Mutational analysis of a minibinder against a phage replisome organiser domain

The target was a phage replisome organiser N-terminal domain-containing protein from Bacillota, possibly represented here by a single domain. Its site was a largely acidic surface of helices and adjoining loops.

Target sequence: MADNKKYYYLKLKENFFESEEMALLEGQENGMEYSLILLKMYLRSLKGEGKLMFRNLIPYTPETLARVLRHDERIVKEAIDIFEGLGLIEKLDGGAIFMTDIQNFIGESSTEADRKRAYRAKIEKEREMEAQGKG

Starting design, 74 residues: QSHGGGGSSSESKREELREKEKEKSALKKKIKKAVKAFRKAKDPEDRAKLLKEIKKLLRDQRYVRREIREIRSQ

Co-folded model of the target and the binder:
């Protein structure tokens, strides 16, 4: 039996919306819709490790992307320009969109990821103990 | 500077769109530069100045996008 189903998920830190880039994005006229578009783009890029590819074969055009995300094409084109300016995406050779910070958000069910998560939790707890003046 | 005194309205429209698309692109480059500077800046006063600049540039870019849309609808 081959692997059943490999699923991906987006791990968002509690401060995801607190970055200055996100504050700038949300402050735009259509800022809430732009933010939703960004999240949808992250989710759709997971299987491509940050690269947005239609059927894993060809780059999404803004028109095709707008259709699959179910947003107005003009709004998606606006969002892409703003994301690129803010450094949230970049365009690769051949026109594919890459989500620049995707590696910070990839959630995998793996032993390696679990070990890294556990180690970071241990370090965080040790820092809290030091901050309270305890060794 | 180019003046479209003898051209058709379609030719004048295409020239105006070309100029506005160039302006939009220039603003995107300025925004990228300012965002990179903001990410590197450590001093809170410098960061605040850069944020204000980025907000202004984003506003200017939004204005240019609206102008392009208006021209294309004619």

The binder's first helix faced target D81, E84, G85, L86, E20 and E21, and its second ran past target L24, Q28, E29, R74, E78 and I82. All structures and binding effects reported here were computed, not measured. Each mutant was built on and compared with the incumbent, the best design up to that point. Mutations always refer to the binder.

Mutant: R47Q+L58K; predicted classification: strongly affinity-reducing. R47 had only grazed target E20, whereas L58 had rested against target L24. No reliable complex was obtained, but a charge at that nonpolar contact was a plausible cause.

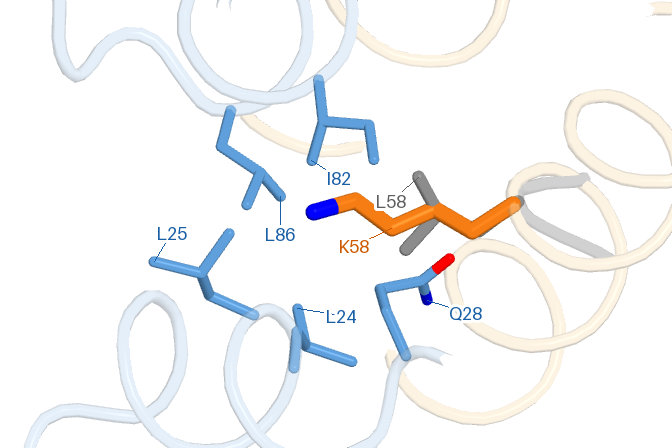
L58K overlaid on the earlier pose near target L24, Q28 and I82, with the old side chain gray, the new one orange and target residues blue. Dashes in these pictures mark polar contacts in a single prediction; the text goes by what most predictions agree on, which may be fewer bonds.

Here R47F+L58R+R65N was examined. Predicted binding was greatly diminished, and the binder could not be placed with confidence. Position 58 again became charged, while the short asparagine may not have reached target E78 and I82 as R65 had.

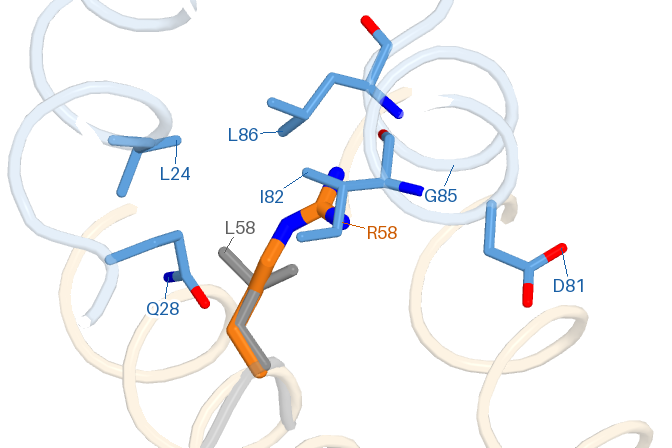
L58R overlaid on the earlier pose near target L24, Q28 and I82.

The R62Y+R66K+R69L variant was predicted to bind far less avidly than the incumbent. R62 had hydrogen-bonded to target Q28, and R66 had formed a salt bridge with target E29. R69 had lain close to the like-charged target R74, but any relief from removing it did not rescue the mutant, whose placement was uncertain.

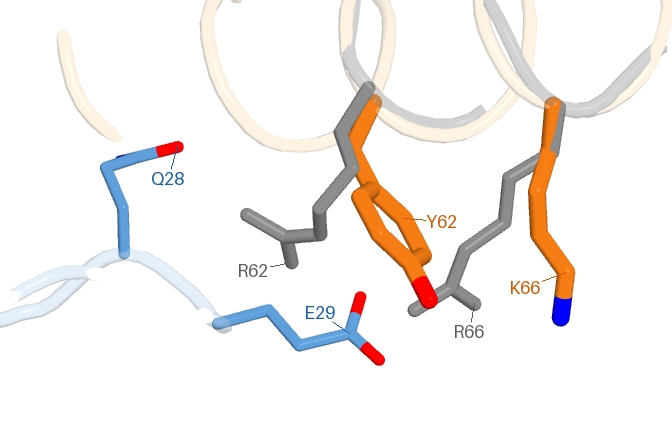
R62Y and R66K overlaid on the earlier pose beside target Q28 and E29.

Mutant: K32Q+V35T+R65F; predicted classification: strongly affinity-enhancing. Q32 exchanged a salt bridge with target E84 for a hydrogen bond to its backbone. T35 kept valine's contact with target L86 and added a hydrogen bond to the target G85 backbone. F65 lay against target E78, D81 and I82, where its ring probably covered nonpolar surface well. Binder K28 lost its salt bridge to target D81, and R62 shifted from target Q28 to E29. The mutations were not separable, and all were carried into the new incumbent.

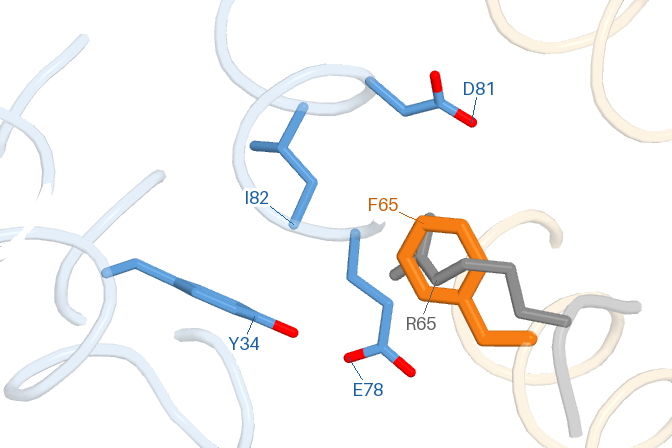
R65F beside target E78, D81 and I82.

Here P44G+Q61L+R66K was examined. Predicted binding fell sharply. Position 44 stayed clear of the target, and L61, like the glutamine, made only marginal contact. K66 kept the charge but lost the salt bridge to target E29, suggesting a need for arginine's reach. New salt bridges elsewhere did not compensate.

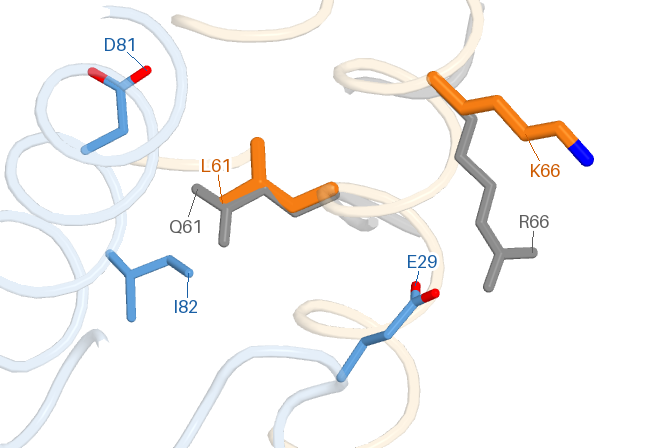
Q61L and R66K with target E29, D81 and I82.

The S12E+R62M+Y63Q variant was predicted to bind more avidly than the incumbent and replaced it. Positions 12 and 63 had no stable target contact before or after. M62 retained the contact with target E29 and also reached target Y34. A flexible, nonpolar chain against that ring was the likeliest source of the gain, although R62M was not tested alone.

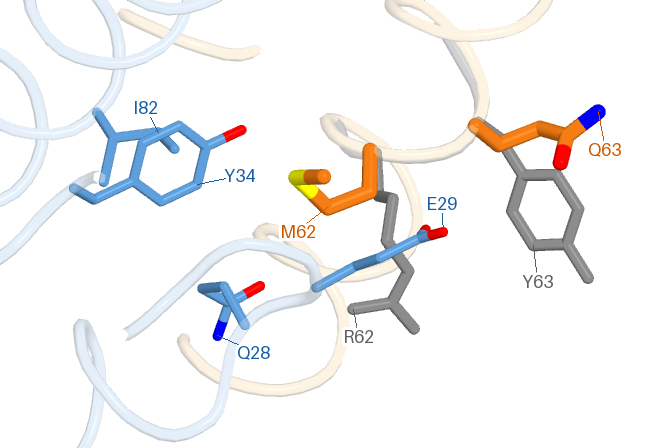
R62M and Y63Q with target Q28, E29 and Y34.

Mutant: F38V+L58M; predicted classification: strongly affinity-reducing. The binder adopted a different pose. F38 had lain against target E20, whereas the smaller V38 merely brushed target E84. M58 kept target L24 but traded Q28 for I82 and L86. Retaining a nonpolar residue at 58 was thus insufficient in this combination.

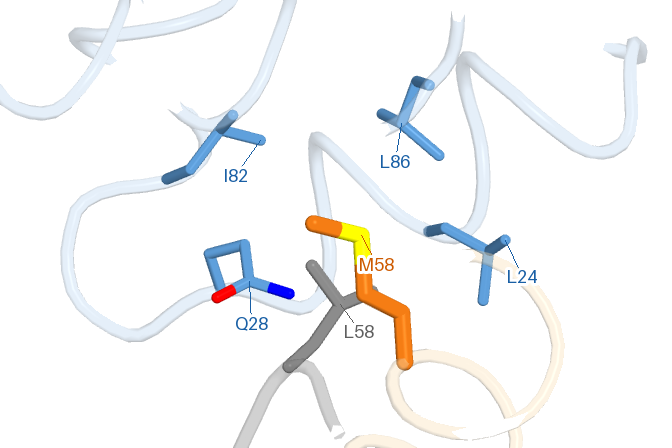
L58M among target L24, Q28, I82 and L86.

Here K56R+Q61L+F65L was examined. Predicted binding was much weakened. Position 56 remained outside the interface. L61 settled against target I82, but L65 lost the contact F65 had made with that residue, touching target E78 and D81 instead. T35 also lost its backbone hydrogen bond, and M62 its contact with target E29. Leucine was possibly too small to substitute for the ring.

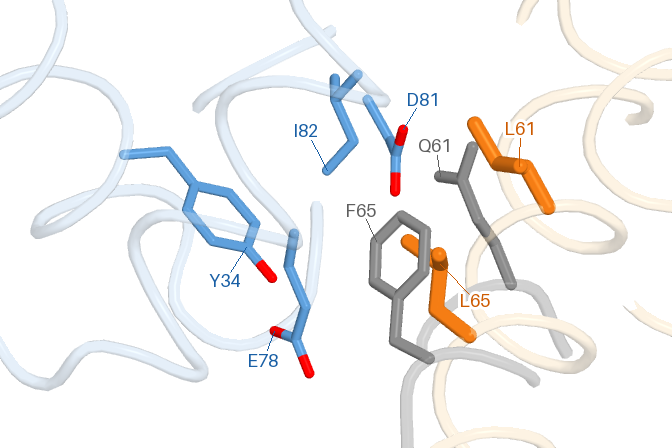
F65L and Q61L near target E78, D81 and I82.

The R39N+M62F+R66N variant was expected to bind far less avidly than the incumbent and gave no dependable pose. It removed the arginines paired with target E21 and E29, including the one that hydrogen-bonded to the target L86 backbone. It also put a rigid ring where M62 had met target Y34. Any of these could have contributed.

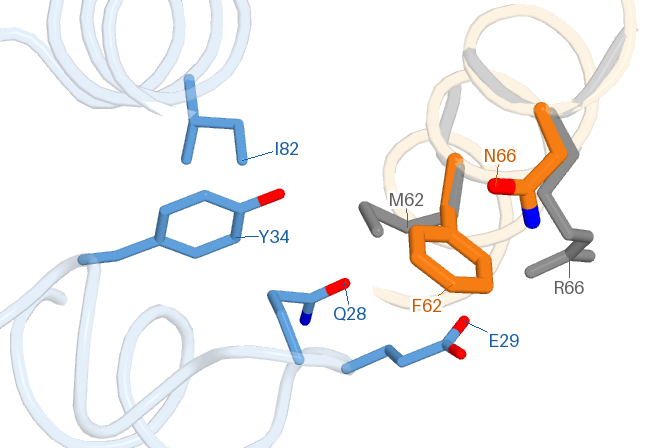
M62F and R66N overlaid on the earlier pose near target Q28, E29 and Y34.

Mutant: K28R+L58H+R66E; predicted classification: strongly affinity-reducing. The binder's position was unresolved. R28 preserved the charge that had paired with target E84, but H58 brought polarity toward target L24, and E66 would be expected to repel its former partner, target E29.

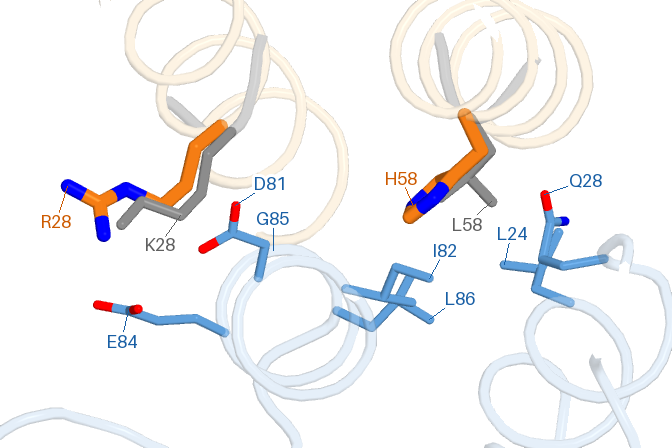
L58H and K28R overlaid on the earlier pose near target L24, Q28, D81 and E84.

Here L51I+M62I+R66V was examined. Predicted binding was greatly reduced. I51 kept target L24 and added E20. The branched I62 touched target Q28 and I82 in place of E29 and Y34, and V66 made no lasting contact. Losing both links to target E29 offered a plausible explanation.

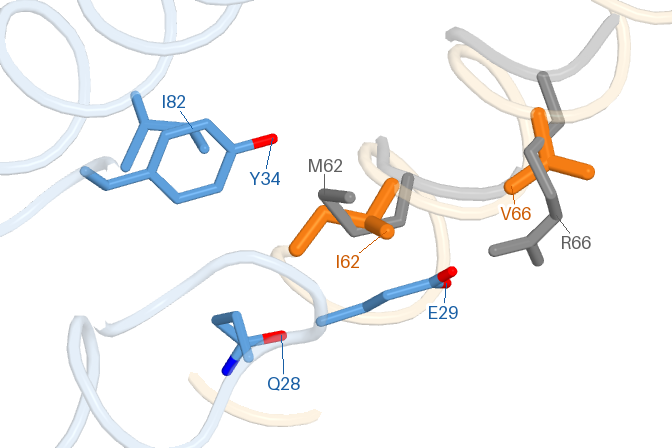
M62I and R66V with target Q28, E29, Y34 and I82.

The K24L+I31S+F65W variant was predicted to bind far less avidly than the incumbent, with no trustworthy pose. It removed the charge paired with target D81, shrank the side chain covering target G85 and enlarged the ring over target I82. The effect of tryptophan itself therefore remained unknown.

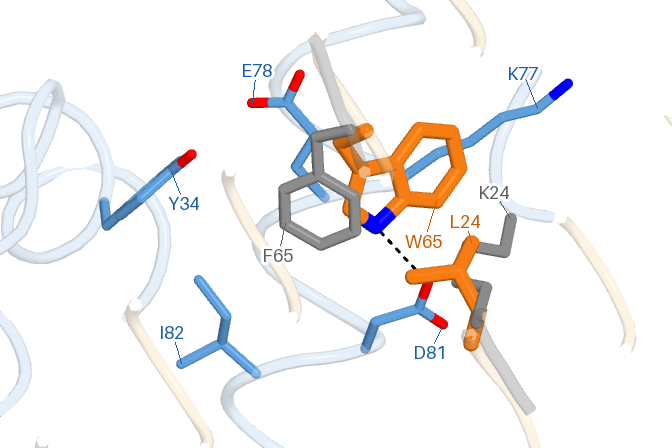
F65W and K24L near target K77, E78, D81 and I82.

Mutant: I54G+M62Q+F65L; predicted classification: strongly affinity-reducing. G54 gave up the contact with target L24 and may have loosened its helix. Q62 hydrogen-bonded to the target E29 backbone but lost target Y34, and L65 again missed target I82. The added hydrogen bond apparently could not offset the lost packing.

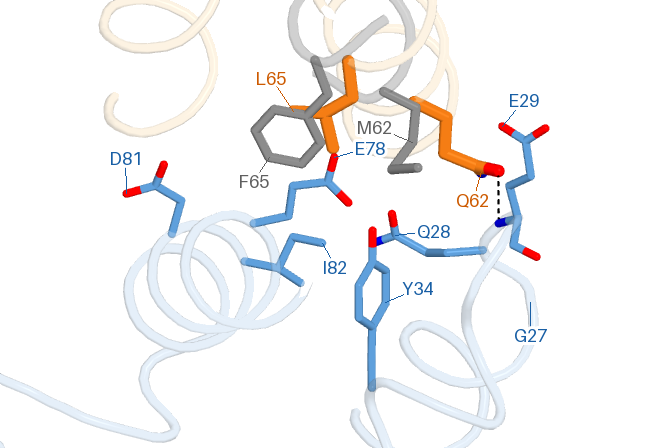
M62Q and F65L with target Q28, E29, Y34, E78 and I82.

Here I31S+Q32N was examined. Predicted binding dropped steeply. Both residues still touched target G85, and they gained hydrogen bonds to the backbone of target G85 and E84, although N32 no longer packed against E84. The contacts did not readily explain the result; the shorter side chains may have buried less surface.

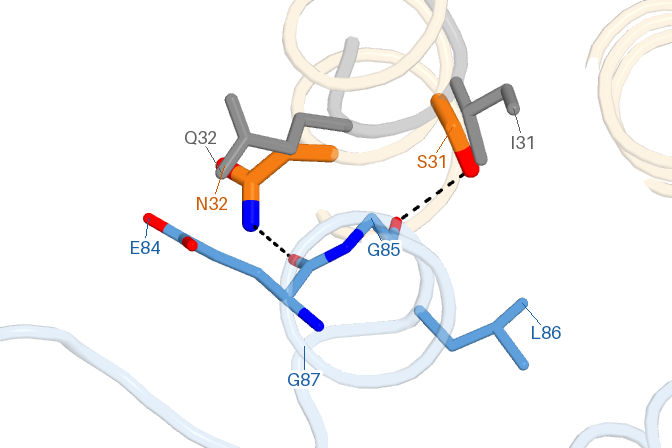
Q32N and I31S beside target E84, G85 and L86.

The R39E+F65L variant was expected to bind far less avidly than the incumbent and could not be reliably positioned. E39 put a negative charge where arginine had paired with target E21, and it could not donate the hydrogen bond to the target L86 backbone. F65L again removed the ring from target E78 and I82.

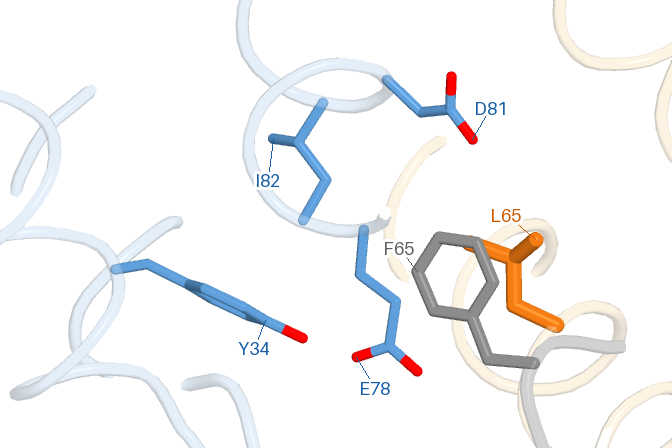
F65L near target Y34, E78, D81 and I82.

Mutant: I31M+Q61L; predicted classification: affinity-enhancing. M31 extended the contact from target G85 to L86, and L61 packed against target I82, which glutamine had only skimmed. R39 gained a hydrogen bond to the target G87 backbone, binder K28 regained its salt bridge to target D81, and L51 moved from target L24 to E20. Both mutations were retained. The earlier setbacks with Q61L may have reflected its companions, although its own contribution was never isolated.

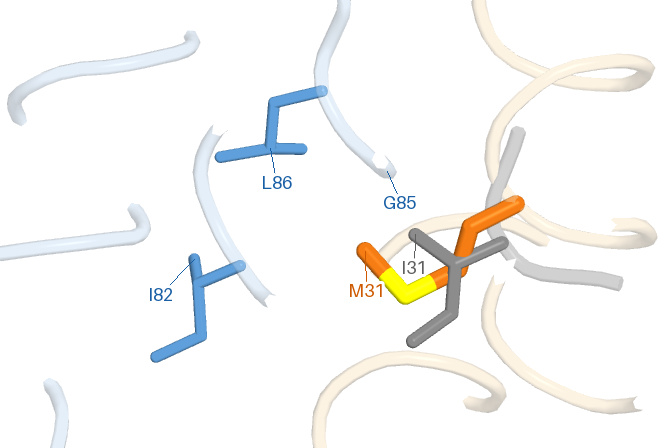
I31M beside target I82, G85 and L86.

This mutant was the best design overall, with a confidently modelled interface and far stronger predicted binding than the start. It carried S12E+I31M+K32Q+V35T+Q61L+R62M+Y63Q+R65F.

Final design: QSHGGGGSSSEEKREELREKEKEKSALKKKMQKATKAFRKAKDPEDRAKLLKEIKKLLRDLMQVFREIREIRSQ

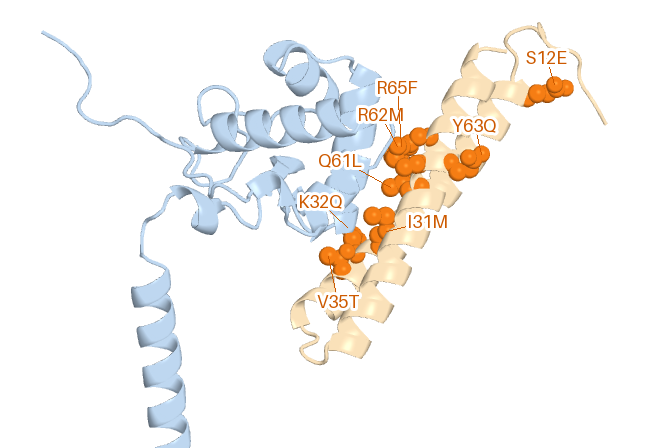
The final complex, with the target pale blue, the binder pale orange and side chains differing from the start as orange spheres.

Because mutations came in groups, preferences at single positions remained inferences. The predictions favored a nonpolar center: binder L58 against target L24 and I82, L61 and the aromatic F65 against target I82, and the flexible M62 reaching target Y34. On the first helix they favored M31 over target G85 and L86, with Q32 and T35 engaging the neighboring target backbone and F38 resting on target E20.

Around this center, the predictions favored positive side chains facing target acids: binder K24 and K28 at D81 and E84, R39 at E21 and D101, and R66 at E29. Every mutant that replaced R39, L58, R66 or the acquired F65 fared much worse. The changes to avoid were charge or polarity at 58, loss of either arginine (even to lysine at 66), and smaller side chains at 31, 38, 54 or 65. Extra hydrogen bonds or salt bridges did not by themselves improve predicted binding.